Mutating a minibinder against a quercetin dioxygenase-like cupin

The starting design is a helical minibinder of 69 residues that sits with its second helix against strands and loops of its target, a quercetin dioxygenase-like cupin family protein from Microbacteriaceae. All structures and outcomes here are computed predictions, and real binding may differ.

Target sequence: MIDPAAMSNVADLAQLVTIEPGAKQVQQAFIAAGVRVMVFAFDTGQGLPEHAAPHPVLIQALQGELTVTAADRTVTLVPGGVVHFAPSLPHAVIADSPAKMALFMLTGEAASM

Starting binder sequence: SKYSKKEFKKKVLKILNELIKEYPDLDPYDKEAIKSKANNVIRYSPEKGEEDLEKFRDDVLDYIEEVLQ

Predicted complex (target, then binder):
């Protein structure tokens, strides 16, 4: 059960994953009220194939560079860059260099109060 | 008993596909997480036996329980 009054934290998301040759790595950082946080590591050319999720999603580049495509747009994320996807918007991500990114699922689970 | 690398990969992927099918409500990012777990088992399991397949299944089920709670 998620505690809606709790603080959840990770000191450094990038430390939860390692870039592996020819691969991607994925870790669940935490699940909390209204949000799930995951972190990804990609070798060059790895990524997330086109998907859609029923909730809003934010992606932030932590290391390296990522190409993001959605709604016939293409953008590049450099470290610190953020992109938002509306619910059900198809999107894809590919790493242009060895990269790490945070993914925030905005689940909409309101605080119990 | 140990399986060949090729046979072990087939068995891991069979388990993966069965679990994805059994849990159709998994978020697409969670599907990527369990695919990553499968790839790590295929690449790095030293023994490639039945015990490793059962541990993989249990690890995926534990993950699914956590994210679908």
């Amino acid at each position: 059960m998620i505690d809606p009054a709790a603080m959840s934290n990770v000191a450094d998301l990038a430390q939860l994953v390692t870039i592996e040759p020819g691969a991607k790595q994925v870790q669940q950082a935490f699940i909390a009220a209204g949000v799930r946080v995951m972190v990804f590591a990609f070798d060059t050319g790895q990524g997330l194939p086109e998907h859609a999720a029923p909730h809003p999603v934010l992606i932030q580049a932590l290391q390296g560079e990522l190409t993001v495509t959605a709604a016939d747009r293409t953008v590049t994320l450099v470290p610190g860059g953020v992109v938002h996807f509306a619910p059900s918007l198809p999107h894809a991500v590919i790493a242009d260099s060895p990269a790490k990114m945070a993914l925030f699922m905005l689940t909409g689970e309101a605080a119990s109060m | 008993s140990k399986y060949s690398k090729k046979e072990f990969k087939k068995k891991v992927l069979k388990i993966l596909n069965e679990l994805i099918k059994e849990y159709p409500d998994l978020d697409p990012y969670d599907k990527e997480a369990i695919k990553s777990k499968a790839n790590n088992v295929i690449r790095y399991s030293p023994e490639k036996g039945e015990e490793d397949l059962e541990k993989f299944r249990d690890d995926v089920l534990d993950y699914i329980e956590e994210v679908l709670q």

On binder helix 2, Tyr29 lies among target Met38, Phe40, Leu48, Val57, Leu103 and Met105 and hydrogen-bonds to target His91. Binder Asp30 and Glu32 form salt bridges with target Arg36 and Lys24, respectively. Further along, binder Ala33 and Ser36 rest on target Val26, while binder Asn40, Arg43 and Tyr44 make hydrogen bonds. The preceding loop and helix 3 also touch the target.

1. Q: What does Ala33Leu do in binder helix 2? A: Predicted affinity is far lower. Alanine rests on target Val26, whereas the leucine variant cannot be placed reliably on the target. Crowding is plausible, but there are no dependable new contacts to confirm it.

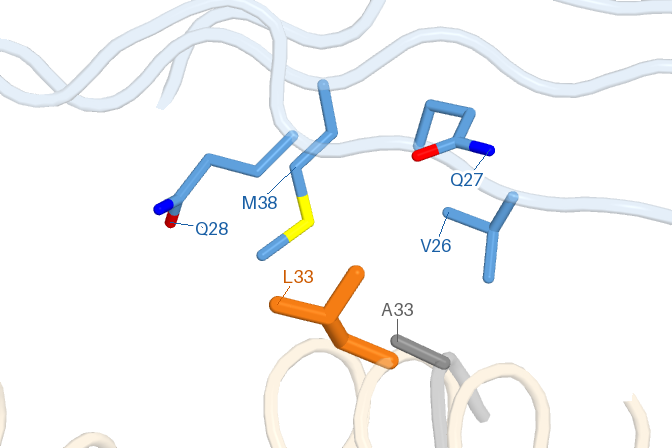
Ala33Leu, with the old side chain in gray, the new in orange, and target Val26, Gln27, Gln28 and Met38 in blue. Here and below, any dashes link polar atoms that lie close in one sampled model; some don't hold up in repeat predictions, and the text doesn't count them.

2. Q: How does Arg43Lys, further along that helix, fare? A: The modelled interaction gets weaker. Arginine hydrogen-bonds to the backbone of target Pro21, which lysine only grazes, and binder Asn40 loses its bond to target Gln25. Positive charge alone seems insufficient here.

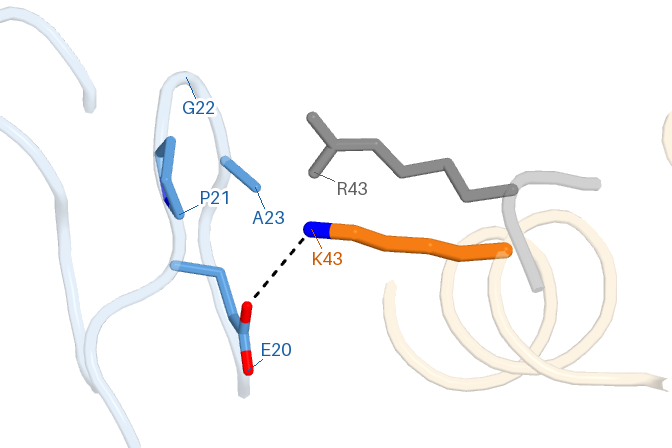
Arg43Lys beside target Glu20, Pro21, Gly22 and Ala23.

3. Q: What follows from Asn40Asp in helix 2? A: Predicted binding is reduced. The hydrogen bond to target Gln25 disappears, perhaps because aspartate lacks asparagine's donor group. Binder Tyr29 also loses contact with target Val57, and binder Arg43 its bond to target Pro21.

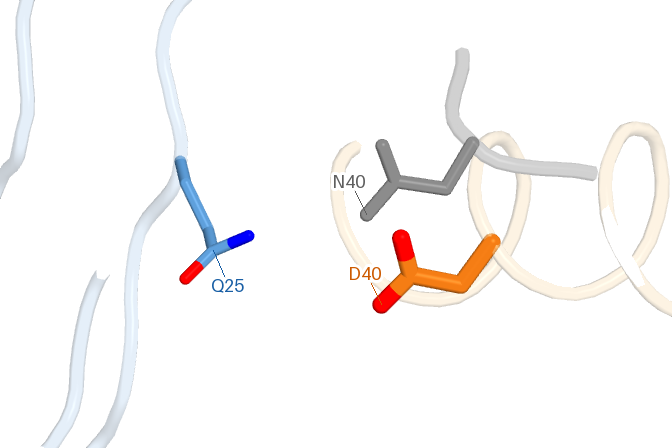
Asn40Asp with target Gln25.

4. Q: What happens with Ala33Ser? A: It is predicted to be deleterious. In place of alanine's contact with target Val26, no trustworthy arrangement emerges. Serine adds polarity and leucine adds bulk, so the position may need to be both small and nonpolar.

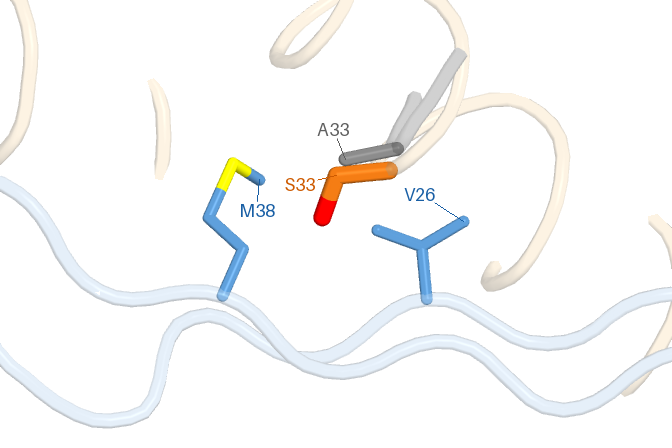
Ala33Ser near target Val26 and Met38.

5. Q: How does Tyr29Asp, early in helix 2, affect the design? A: The modelled interaction gets much weaker. Tyrosine occupies a largely hydrophobic pocket and bonds to target His91; with aspartate, the binder finds no convincing placement. A short, charged side chain probably cannot fill that space and is costly to bury.

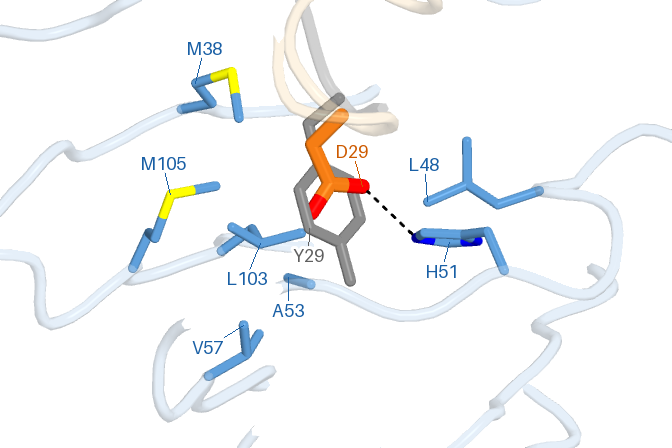
Tyr29Asp among target Met38, Leu48, Val57, Leu103 and Met105.

6. Q: What comes of Tyr63Phe in helix 3? A: Predicted affinity is lower. Tyrosine brushes target Gln28, Arg36 and Met38, while phenylalanine, lacking the hydroxyl, brushes only Gln28. Such faint contacts do not readily explain the result.

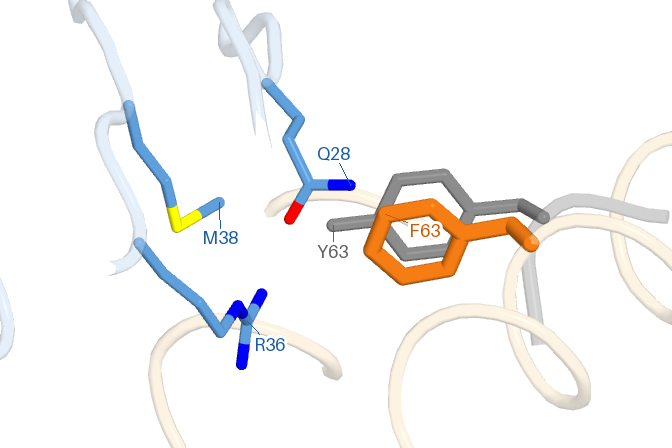
Tyr63Phe with target Gln28, Arg36 and Met38.

7. Q: What does Pro28Ala/Tyr63Gln, spanning helices 2 and 3, do? A: The pair is predicted to be damaging. Alanine keeps proline's contact with target His51, while glutamine has no lasting partner. Binder Tyr29 loses target Val57, and binder Asn40 its bond to target Gln25. Neither mutation can be blamed separately.

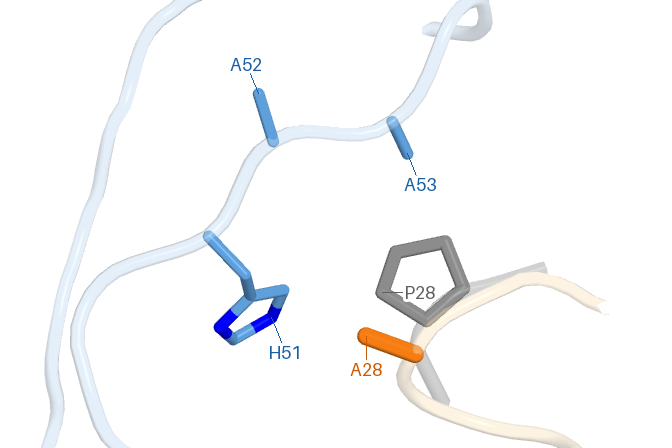
Pro28Ala beside target His51, Ala52 and Ala53.

8. Q: How does Tyr44Glu in helix 2 turn out? A: It reduces predicted binding. Tyrosine hydrogen-bonds to target Glu20, but glutamate makes no persistent contact. It cannot normally donate that bond, and the like charges may repel.

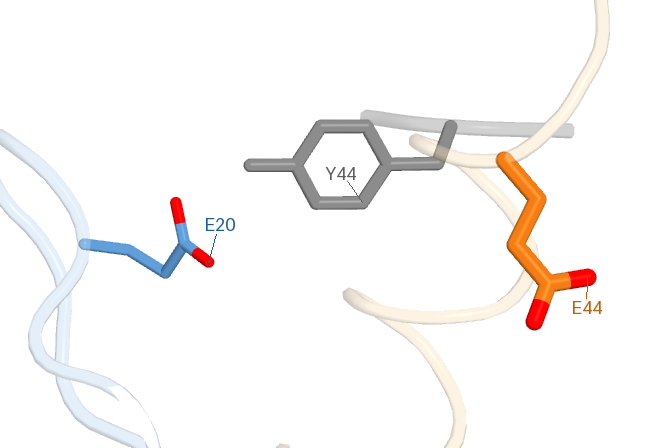
Tyr44Glu with target Glu20.

9. Q: What is the effect of Arg43Thr? A: Predicted affinity is lower. Threonine gives up the backbone bond to target Pro21 without a replacement, and binder Asn40 again loses target Gln25. Together with the lysine variant, this suggests that arginine's reach and guanidinium group matter.

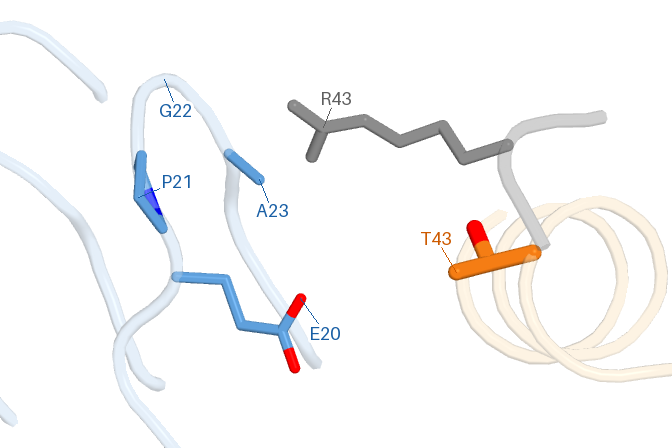
Arg43Thr near target Glu20, Pro21, Gly22 and Ala23.

10. Q: What happens with Asp27Glu/Pro46Glu? A: Predicted binding is improved, and this variant replaces the starting design as the running best. In the binder loop, Glu27 keeps aspartate's hydrogen bond to target His55 and also lies against that residue, plausibly through its extra length. Binder position 46, in helix 2, has no stable target contact before or after. Binder Glu32 gains target Pro49, although binder Ser36, Arg43 and Glu66 lose interactions with target Val26, Pro21 and Ile31, respectively. Replacing proline might also steady the helix, so credit stays with the pair.

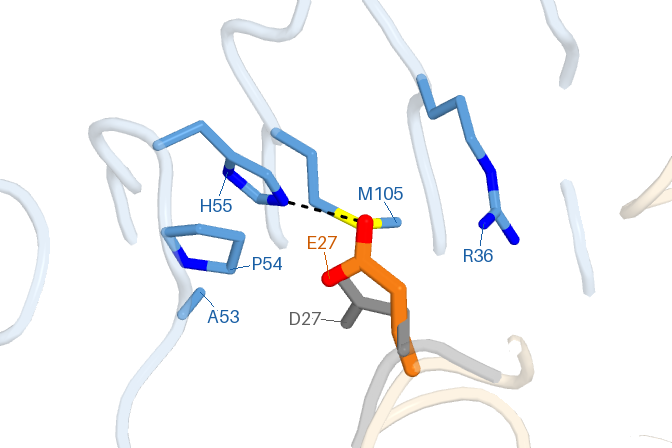
Asp27Glu with target Arg36, Pro54, His55 and Met105.

11. Q: How does Ser36Asp/Glu66Gln, in helices 2 and 3, compare with the running best? A: The modelled interaction gets weaker. Aspartate trades serine's backbone bond to target Lys24 for contact with target Lys24 and Val26, and glutamine settles against target Ile31. Binder Glu32 loses target Leu48, and binder Asn40 loses target Gln25. A charge beside valine may be unfavorable, but the mutations are not tested apart.

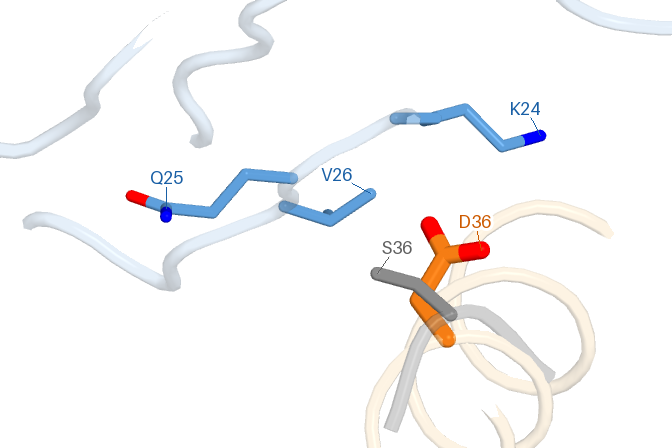
Ser36Asp beside target Lys24, Gln25 and Val26.

12. Q: What does Ala33Leu do on this running best? A: It is predicted to be damaging, though less severely than before. Leucine reaches beyond target Val26 to Gln27, Gln28 and Met38, and some contacts form elsewhere. However, binder Ser36 and Asn40 lose their hydrogen bonds to target Lys24 and Gln25, suggesting that the bulk displaces the helix.

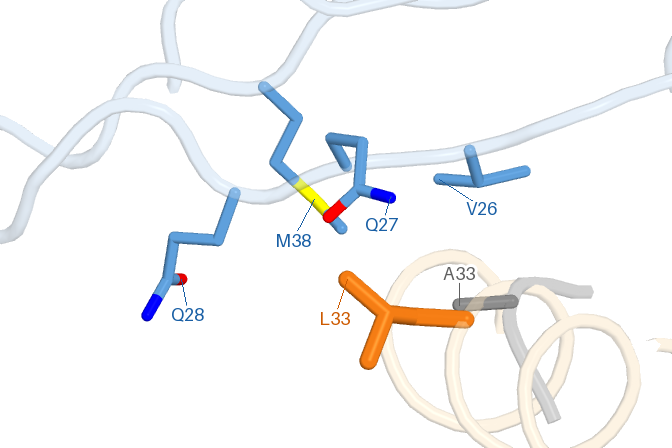
Ala33Leu among target Val26, Gln27, Gln28 and Met38.

13. Q: What results from Pro28Met? A: Predicted affinity is lower. Methionine adds target Leu48 and Pro49 to proline's contact with target His51, but binder Glu27 loses both its bond and its packing with target His55. That loss may outweigh the gains here and elsewhere.

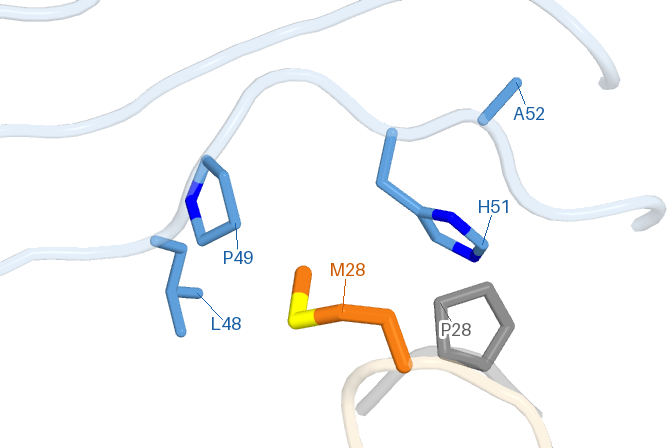
Pro28Met near target Leu48, Pro49 and His51.

14. Q: How does Glu32Asp in helix 2 fare? A: The mutation is predicted to be deleterious. The salt bridge to target Lys24 survives, but contact with target Leu48 and Pro49 goes, probably because aspartate is shorter. Binder Asn40 switches from target Gln25 to the backbone of target Lys24, which binder Ser36 releases.

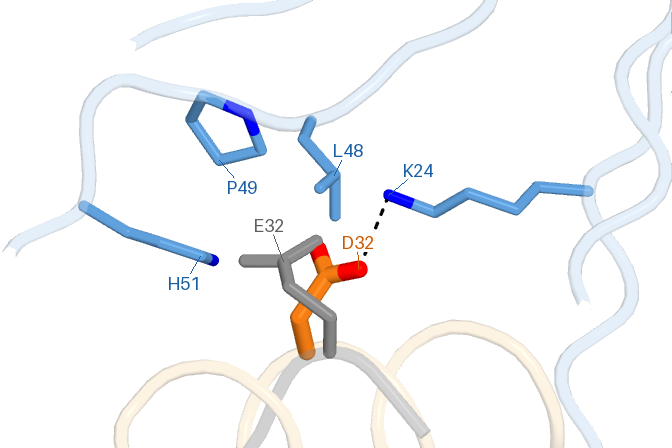
Glu32Asp with target Lys24, Leu48, Pro49 and His51.

15. Q: What follows from Ser36Val? A: The modelled interaction gets stronger, and valine joins the running best. Serine's backbone bond to target Lys24 gives way to close contact along the target strand at Lys24, Gln25 and Val26. Covering this surface with a compact nonpolar group appears to be worth more than the hydrogen bond.

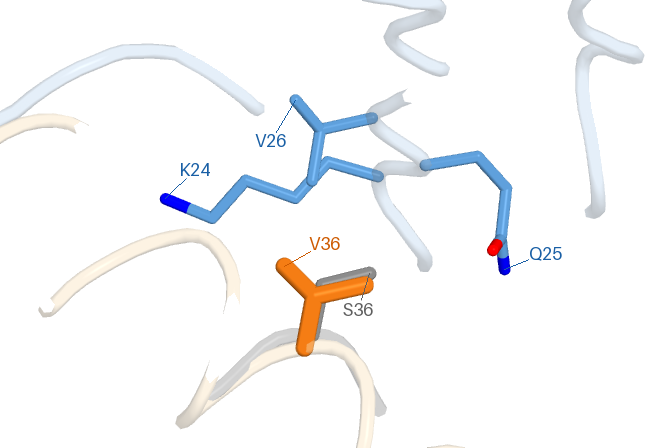
Ser36Val beside target Lys24, Gln25 and Val26.

16. Q: What is the effect of Pro28Phe? A: Predicted affinity is higher, so this mutation is carried forward too. Phenylalanine extends proline's contact with target His51 to target Leu48 and Pro49, and binder Tyr29 gains a hydrogen bond to that histidine. Methionine touches the same residues in an earlier background, but the rigid ring may fit them without pulling binder Glu27 from target His55.

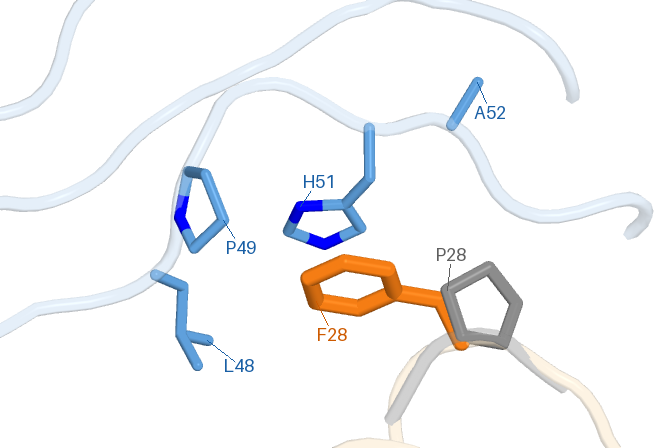
Pro28Phe near target Leu48, Pro49 and His51.

17. Q: What happens with Glu32Phe? A: Predicted binding is essentially unchanged, and the running best keeps glutamate. The salt bridge to target Lys24 is exchanged for packing against target Lys24, Val26, Phe40, Phe42, Leu48 and Pro49. Meanwhile, binder Phe28 and Tyr29 lose target Leu48, and binder Asn40 changes partner, so gains and losses may cancel.

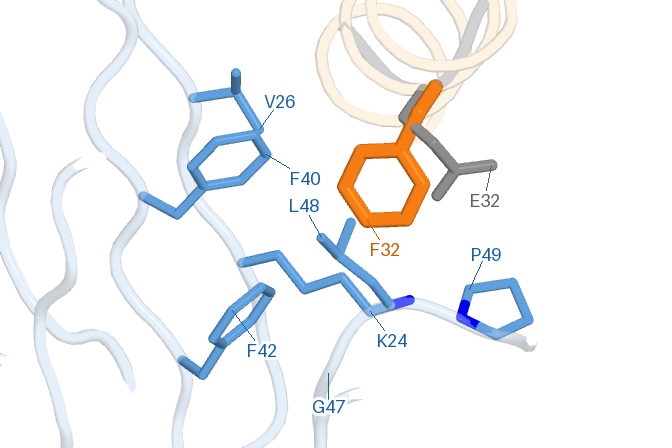
Glu32Phe among target Lys24, Val26, Phe40, Phe42, Leu48 and Pro49.

18. Q: How does Phe28Thr turn out? A: It reduces predicted binding. Threonine retains target His51 but not target Leu48 or Pro49, which binder Glu32 picks up, and binder Tyr44 loses its bond to target Glu20. The small side chain seems unable to replace the ring's broad surface.

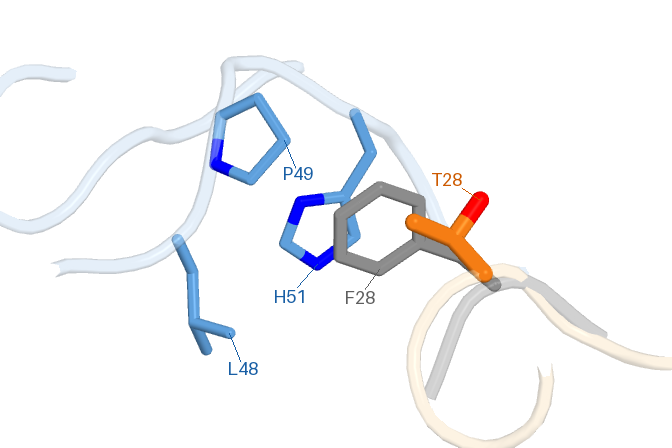
Phe28Thr with target Leu48, Pro49 and His51.

The best design overall is variant 16, which carries Asp27Glu/Pro28Phe/Ser36Val/Pro46Glu. Its interface is modelled with confidence, and its predicted binding is greatly improved over the start.

Final binder sequence: SKYSKKEFKKKVLKILNELIKEYPDLEFYDKEAIKVKANNVIRYSEEKGEEDLEKFRDDVLDYIEEVLQ

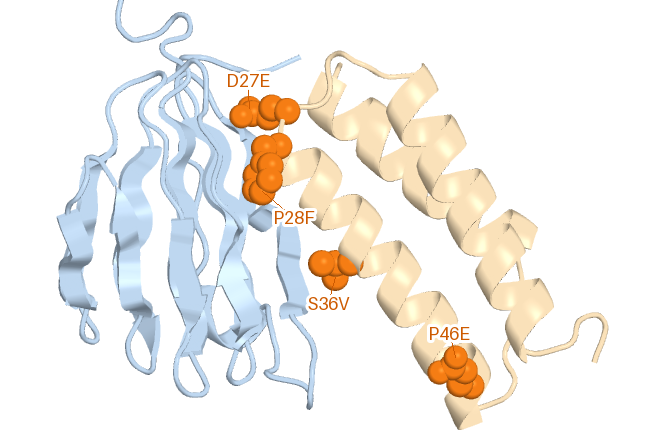
The final complex, with the target in pale blue, the binder in pale orange, and side chains that differ from the start as orange spheres.

For this target, the predictions favor a helix with an aromatic anchor: binder Tyr29 in the hydrophobic pocket, bonded to target His51 and His91, and binder Phe28 across target Leu48, Pro49 and His51. Facing the target strand around Val26, they favor compact nonpolar side chains, with alanine at binder position 33 and valine at 36.

Around this core, the preferred design keeps polar groups of suitable reach. Binder Glu27, favored together with Glu46, meets target His55; binder Asn40 bonds to target Gln25; and binder Arg43 and Tyr44 engage target Glu20 through a salt bridge and a hydrogen bond. Binder position 32 accepts either glutamate's salt bridge or phenylalanine's packing, and position 63 does best with tyrosine. Binder Asp30 and Val67 contact target Arg36, and binder Glu66 contacts target Ile31, though no variant isolates their contributions.

The predictions disfavor aspartate at binder positions 29, 32 and 40, added bulk or polarity at 33, methionine or threonine at 28, shorter replacements for Arg43, and a negative charge facing target Glu20. Extra contacts at one position seem to help little when they cost its neighbors theirs.